Our target is a metal-dependent phosphohydrolase, or possibly one domain of it. The site we are looking at is a surface of helices and loops, where prolines, tyrosines and aliphatic side chains lie among charged groups.

Here is the target: MTLNSNRSDIAPLEIIKRYYDPGSRAFESMIPHCTRVMEKALAVARVVAAMHPDMRFIEEAALLHDIGIFKVHAPDIGCTGDAPYVCHGVLGRELLEKEGLPRHALVCERHVGTGITAEEIVAAGLPLPVRDMCPVSLEEIIVAYADKFFSKNPKAGNREKPVDEIAREMAKYGPRQKETFLSWVRRFEPGML

And here is the starting design, a 93-residue minibinder: MKKIIKKFIKEAKKISKKFKGKYGWIWLYHEKDGESKVFLIDILKNKKIDFKKIEKKLEEFIKKYGDNPKDYTIEEVNPNEKLFKYYNSPDYD

The two are predicted to dock like this:
Amino acid sequence: MTLNSNRSDIAPLEIIKRYYDPGSRAFESMIPHCTRVMEKALAVARVVAAMHPDMRFIEEAALLHDIGIFKVHAPDIGCTGDAPYVCHGVLGRELLEKEGLPRHALVCERHVGTGITAEEIVAAGLPLPVRDMCPVSLEEIIVAYADKFFSKNPKAGNREKPVDEIAREMAKYGPRQKETFLSWVRRFEPGML
Amino acid sequence: MKKIIKKFIKEAKKISKKFKGKYGWIWLYHEKDGESKVFLIDILKNKKIDFKKIEKKLEEFIKKYGDNPKDYTIEEVNPNEKLFKYYNSPDYD
Repeated sequence: MTLNSNRSDIAPLEIIKRYYDPGSRAFESMIPHCTRVMEKALAVARVVAAMHPDMRFIEEAALLHDIGIFKVHAPDIGCTGDAPYVCHGVLGRELLEKEGLPRHALVCERHVGTGITAEEIVAAGLPLPVRDMCPVSLEEIIVAYADKFFSKNPKAGNREKPVDEIAREMAKYGPRQKETFLSWVRRFEPGML
Repeated sequence: MKKIIKKFIKEAKKISKKFKGKYGWIWLYHEKDGESKVFLIDILKNKKIDFKKIEKKLEEFIKKYGDNPKDYTIEEVNPNEKLFKYYNSPDYD
């Protein structure tokens, strides 16, 4: 485990446990996913260490990025809320803002897909506020990038997806989503192309 | 989530059952608490029923429970089903 009890600011697992029963299906689905995303995000941050990414923040934000998922309807992963799945990012933002973590909250809102633009929200009629929800900071991008490699879907298992599989999935959203993901691969892991 | 928001959702679902048809989503945002509730209301089946009537009933409910409708943003959302399918799947995020 990469969580470190000597940090003074926040304890991501303790925050998660305020909303999730550790024995629940939702917790058992979310925690392994977020842990794998954190591990990948930290590995990517080490590759770009010359850009001085905030490693502690990346660890925290990756663990917390899906905290809103209990509020959506995704029964296959034990989530019995009323909201559409696509809302988990913005609902996570609201939750973390109330916890006093506005920087981490932005990672929640901005991590879905490769980010979702206001134009895409309107065009798809997504039940989201109409604003850009795309990662901006290096750390936000690193977490969103790492997230693409691991599914919460029980049928997908716990494997890290190959880049070409992710690119094909992103193309279903449209060409911007695919090209944004490929731009992140070129930036962080060009040897995988 | 406040007790009044839970009652509000129960009443919104009763309103939805009255209007069978294509699905719409309601985005309810409470400005002072910074909390959202998103839920499906089947509000598009009957062309004589529009969102303005639903919005007014939701505002009346908010007032009935002692709150101020101006503290809420209430928006109707009608998804493009094909694109929404991809965004709304755990398989892709």

Every structure and every effect on binding that follows is a computed prediction, and none has been measured. The starting design has no convincing placement on the target. Each variant is built on the best design so far, which we call the template, and is compared with it.

We begin with I9Y+E55K+P90L, a predicted gain. The binder now settles into a defined position. Its L90, in the tail loop, rests against target I77, Y85 and N153, and its Y9, in the first helix, meets target D82. K55 finds no lasting partner. Leucine may suit that partly nonpolar patch, but the three edits share the credit. This becomes the template.

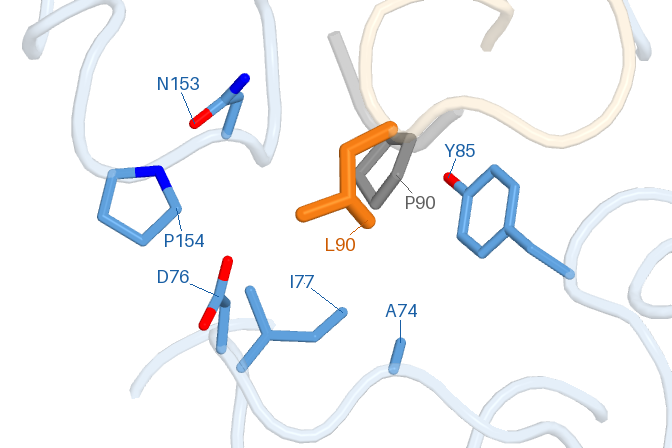
P90L beside target I77, Y85 and N153, with the old side chain in gray, the new one in orange and the target's residues in blue. These views use one predicted model apiece and draw its polar contacts as dashes; the discussion ignores those that don't recur across predictions.

Y9L+K37A+D50A is predicted to boost binding. Position 9 gives up its contact with target D82, and positions 37 and 50 have no steady partner before or after. Elsewhere, binder K53 forms a salt bridge with D82 and binder W27 reaches target L128, while binder Y92 leaves target I116. The benefit appears to be indirect, and all three edits carry forward.

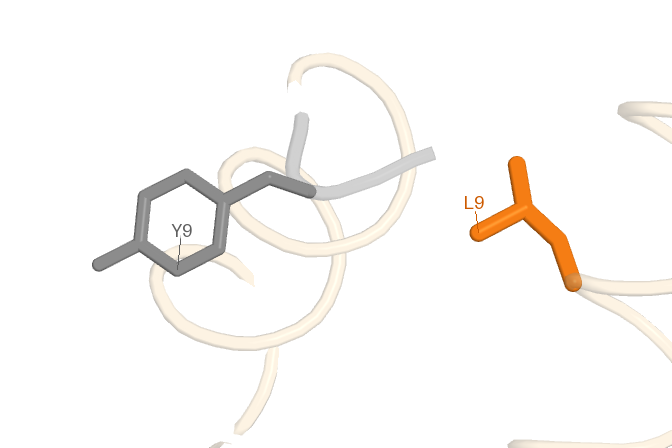
Y9L, with the old binder laid onto the new pose and no target residue near enough to draw.

Y92R brings a predicted loss. In this template the tail tyrosine has no stable contact, whereas arginine pairs with target D76 and lies against target Y85. Meanwhile, binder K53 stops packing against target D82, and binder N88 against target P84. The new salt bridge may not repay that rearrangement, and Y92 stays.

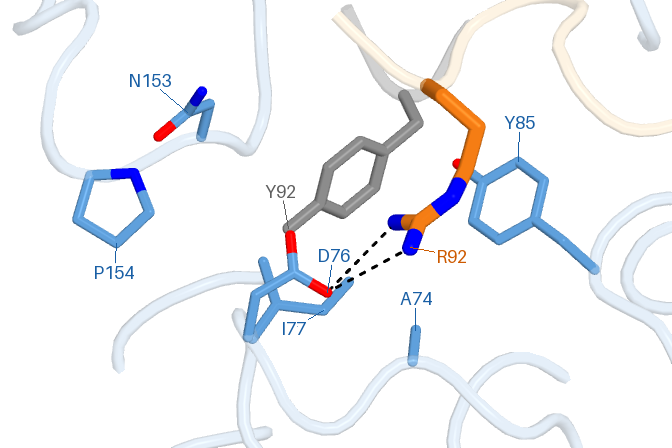
Y92R near target D76, I77 and Y85.

With P79D+L83A+N88D, the predicted loss is large, and the binder no longer docks convincingly. In the template, loop residue P79 only grazes target A124 and G125. In the third helix, L83 sits against A124, while N88 lies on target P84 and Y85 and hydrogen-bonds to the backbone of target Y85 and V86. Alanine shortens a hydrophobic contact, and aspartate lacks asparagine's side-chain hydrogen-bond donor. Either could matter, and we keep the template.

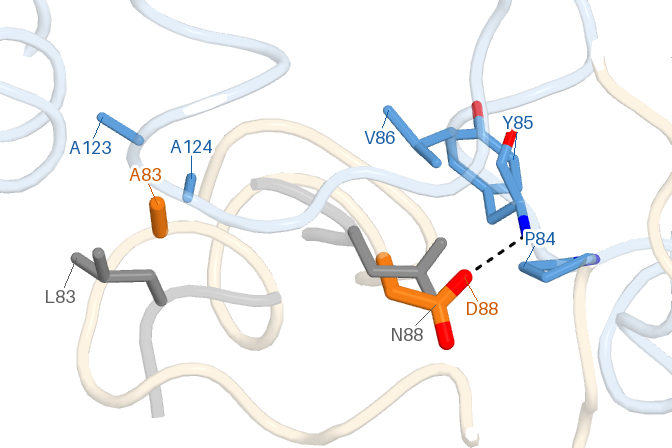
N88D and L83A with target P84, Y85, V86 and A124.

V38F, in the second strand, gives a predicted gain. Valine already touches target A83, P84 and C87. Phenylalanine keeps these and extends to target P127, while binder W25 moves from P127 to A83 and hydrogen-bonds to the backbone of target D82. Prolines offer good surfaces for aromatic rings, so the larger side chain probably fills this patch better. F38 joins the template.

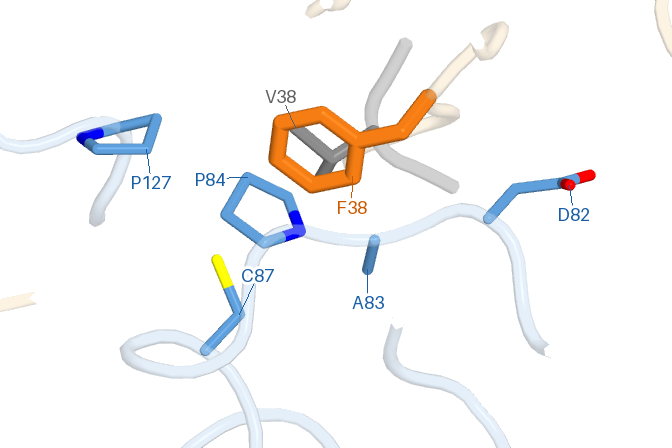
V38F among target A83, P84, C87 and P127.

K64E is predicted to diminish binding. The edit, in the second helix, replaces a like-charge encounter with target K98 by a salt bridge. However, binder Y23 loses target H73, and binder Y87 loses target Y173. An exposed charge pair competes with water and may be worth less than those aromatic contacts. We keep K64.

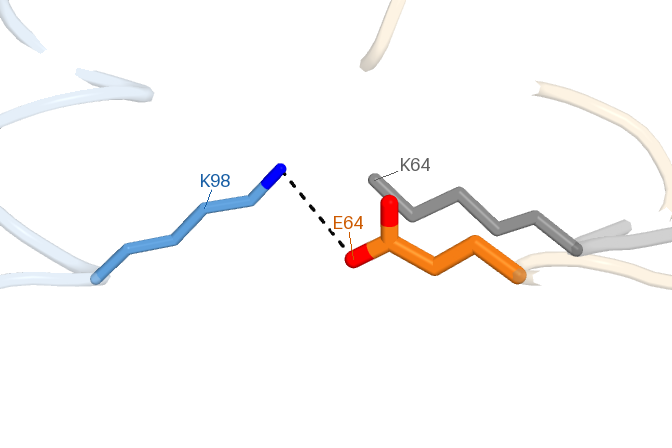
K64E next to target K98.

Y29W+F84L+L90Q produces a large predicted loss, leaving no reliable pose. In the template, binder Y29 rests on target P129, F84 on target P84 and P127, and L90 on target I77, Y85 and N153. One ring grows, another disappears and a nonpolar side chain turns polar, so we cannot single out a cause. None is retained.

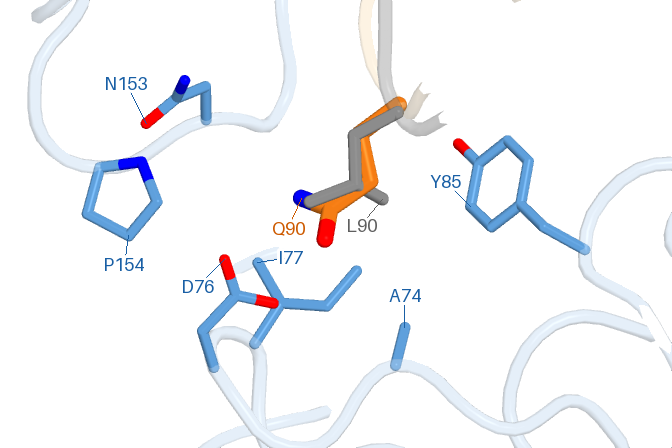
L90Q with target I77, Y85 and N153.

F84V is predicted to diminish binding sharply, again without a credible placement. The phenylalanine, in the binder's third helix, spans target P84 and P127. Valine is shorter and less comfortable in a helix, and probably cannot bridge them. This single edit also makes F84L a plausible suspect in the previous variant. F84 stays.

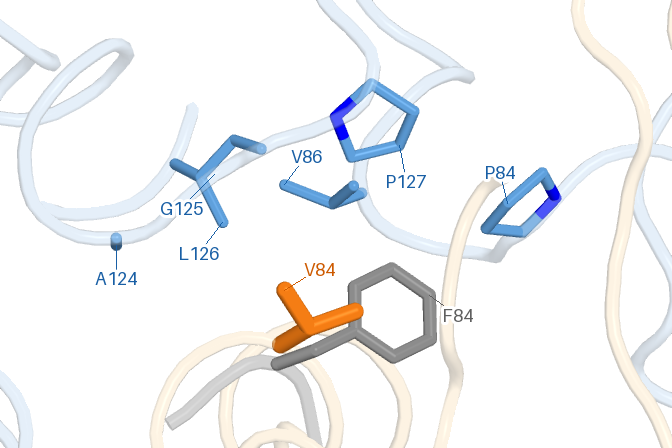
F84V near target P84 and P127.

For G34D+F38L+Y92W, we see a large predicted loss. Binder G34 brushes target P129, but aspartate makes no lasting contact. Leucine at 38 keeps target P84 and P127 while losing A83 and C87. Binder Y92 has by now settled against target V112, G113, I116, M170 and Y173, with a hydrogen bond to Q177, and tryptophan moves away to target D76, I77 and Y85. Thinner packing and a displaced tail could both contribute. The template stands.

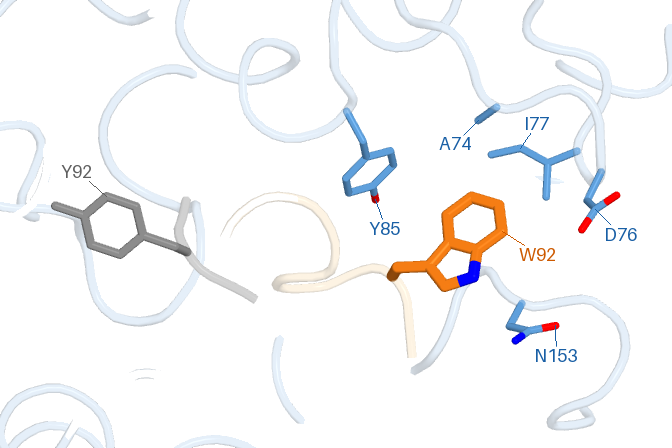
Y92W with target D76, I77 and Y85, the old binder laid onto the new pose.

Y23F, in the first strand, is predicted to boost binding. Both rings lie against target H73, so the hydroxyl seems unnecessary there. The binder also shifts. Its S89 hydrogen-bonds to target Y173, and its L90 leaves target I77 for V112 and G113. Binder Y92 now sits by I77 and Y85, with backbone hydrogen bonds to target S151, K152 and N153. It is unclear which change supplies the gain, but F23 carries forward.

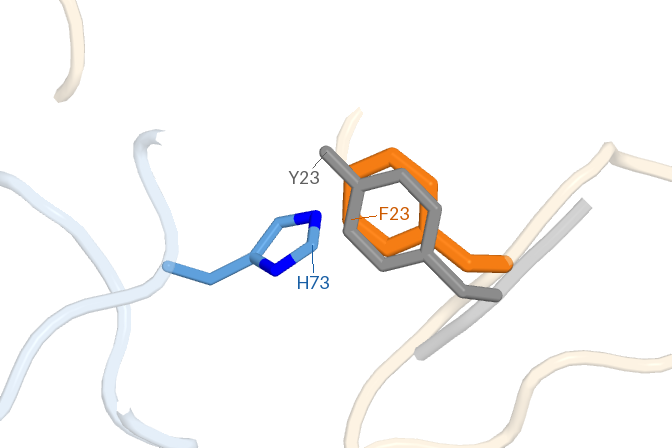
Y23F against target H73.

D33T+F38V+E59K leads to a large predicted loss, with no dependable pose. Binder D33, in a loop, and E59, in the second helix, have no steady partners, whereas F38 covers target A83, P84, C87 and P127. Removing that ring is the obvious suspect, although earlier templates dock with valine there, so the other edits may contribute. We keep the template.

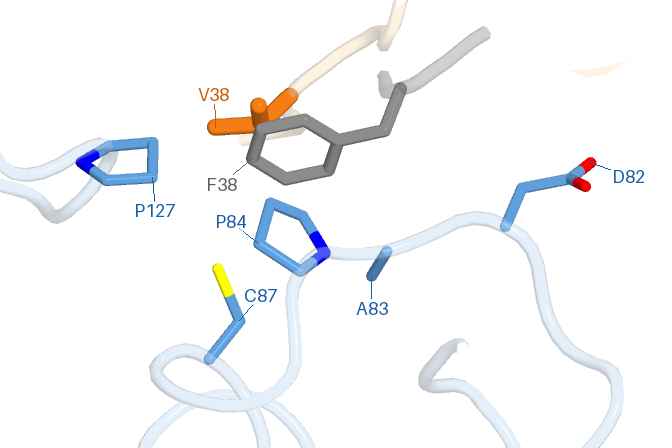
F38V with target A83, P84, C87 and P127.

Y29R+D33T+E59K is predicted to diminish binding greatly. Binder Y29, in the first strand, now only skims target P129 and V130, and arginine instead forms a salt bridge with target E94. Positions 33 and 59 still have no steady contact. The pose moves, and a salt bridge between binder K57 and target D82 breaks. Arginine may draw the binder out of position, though this variant cannot isolate that. These edits are dropped.

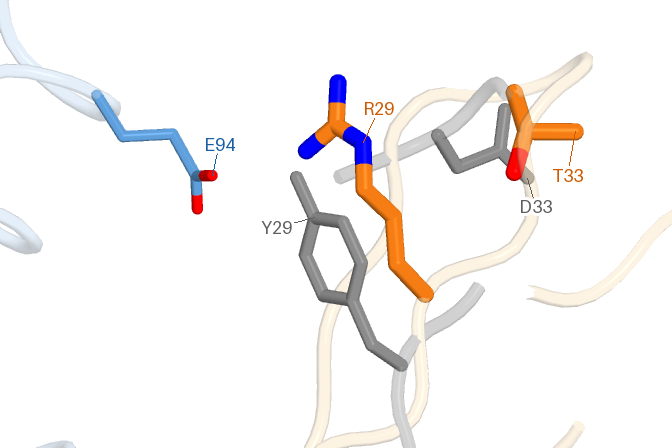
Y29R and D33T with target E94, the old binder laid onto the new pose.

From I15F+L28I+F38V comes a large predicted loss. Binder positions 15 and 28 stay clear of the interface. Valine at 38 keeps target A83, P84 and C87 and adds a backbone hydrogen bond to A83, but loses P127. As the pose shifts, binder W25 leaves target D82 and A83 for G125, L126 and P127, and binder F23 leaves target H73. The template is unchanged.

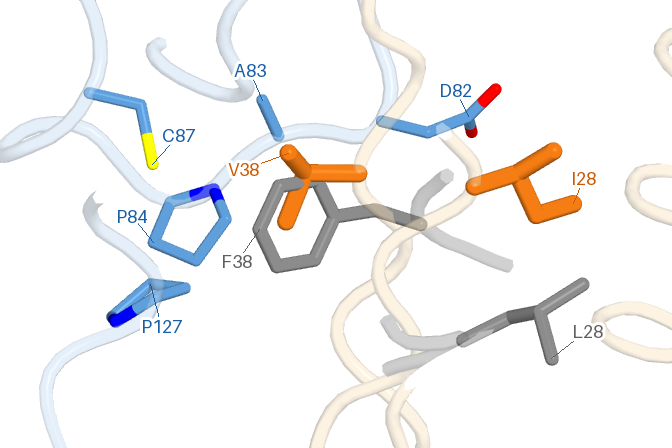
F38V and L28I, with target A83, P84, C87 and P127.

L28I alone also gives a large predicted loss. Neither side chain has a steady contact with the target, yet binder F23 again loses target H73, and binder W25 again loses target D82 and A83. Isoleucine branches closer to the backbone and may disturb the packing of the first strand, which carries both rings. This edit could account for the previous result without F38V. L28 stays.

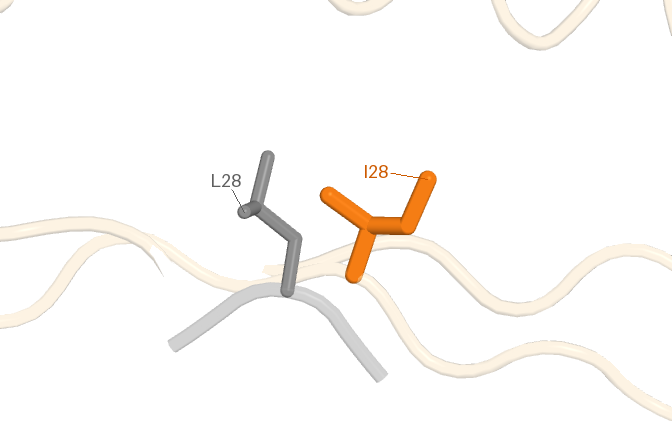
L28I, with the old binder laid onto the new pose and no target residue within drawing range.

E59K leaves predicted binding essentially unchanged. Neither charge finds a steady partner. The pose does shift, with binder L90 returning from target V112 and G113 to I77 and Y85, so the tail seems to have more than one comparable arrangement. E59K is therefore unlikely to explain, by itself, the losses in the combinations containing it. We retain E59.

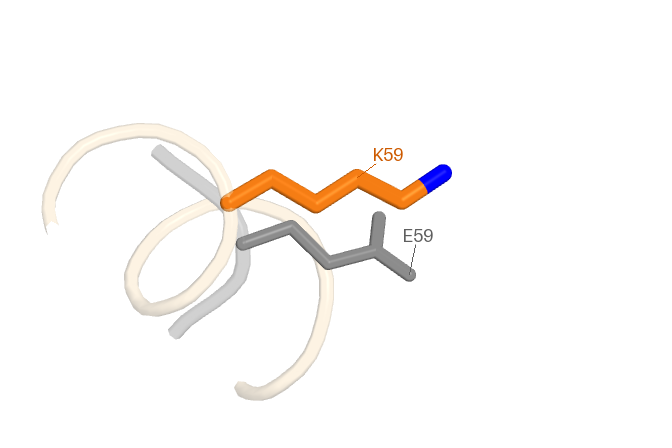
E59K, with the old binder laid onto the new pose and no target residue close enough to show.

F23I+L90F+Y92F is predicted to diminish binding substantially. Isoleucine at 23 loses target H73. The tail residues roughly exchange places: position 90 moves from target V112, G113 and Y173 to Y85 and N153, while position 92 goes the other way and gives up its backbone hydrogen bonds to target S151, K152 and N153. Binder W25 also loses its hydrogen bond to target D82. Any of these could contribute, and the template stands.

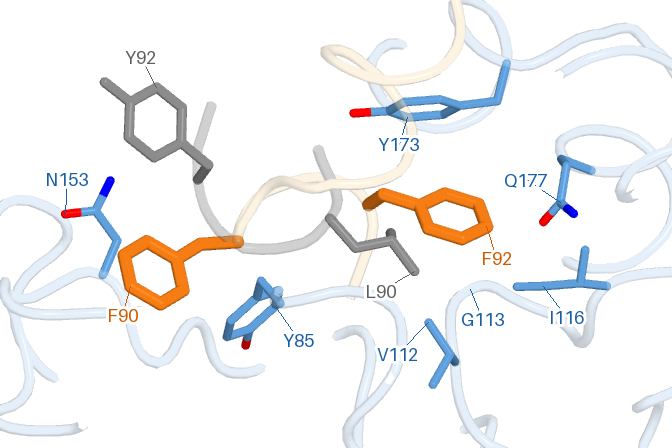
Y92F and L90F among target Y85, V112, G113, N153 and Y173, the old binder laid onto the new pose.

The best design overall is the template that emerges from Y23F. Relative to the start, it carries I9L+Y23F+K37A+V38F+D50A+E55K+P90L, with a confidently modelled interface and a large predicted gain.

Its sequence is: MKKIIKKFLKEAKKISKKFKGKFGWIWLYHEKDGESAFFLIDILKNKKIAFKKIKKKLEEFIKKYGDNPKDYTIEEVNPNEKLFKYYNSLDYD

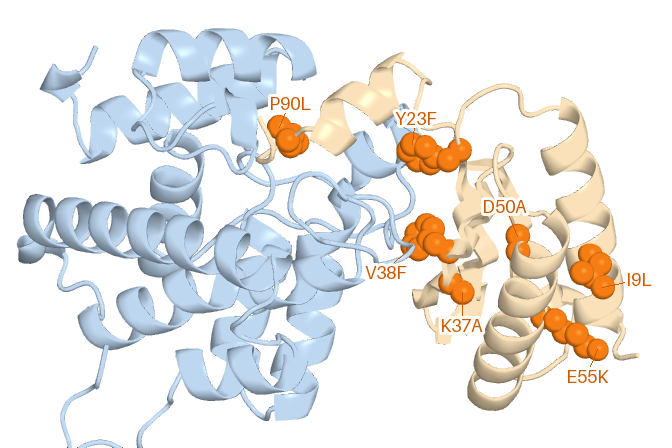
The whole final complex, with the target in pale blue, the binder in pale orange and side chains that differ from the start as orange spheres.

So what does this target want? The predictions favor aromatic rings over its P84 and P127, supplied by binder F38 and F84, with W25 and W27 alongside. They favor phenylalanine over tyrosine at binder position 23, against target H73. In the modelled complex, the third helix adds nonpolar packing through L83, Y86 and Y87, while N88 hydrogen-bonds to the backbone of target Y85 and V86. The tail offers leucine at 90 and tyrosine at 92, with backbone hydrogen bonds to the target loop from S151 to N153. Binder D91 and K57 pair with target K148 and D82, respectively.

The predictions argue against shrinking binder F84, and against trading packing for a salt bridge, as Y92R and K64E do. They also favor keeping leucine at binder position 28, where even its isomer is predicted to diminish binding sharply without any steady contact with the target.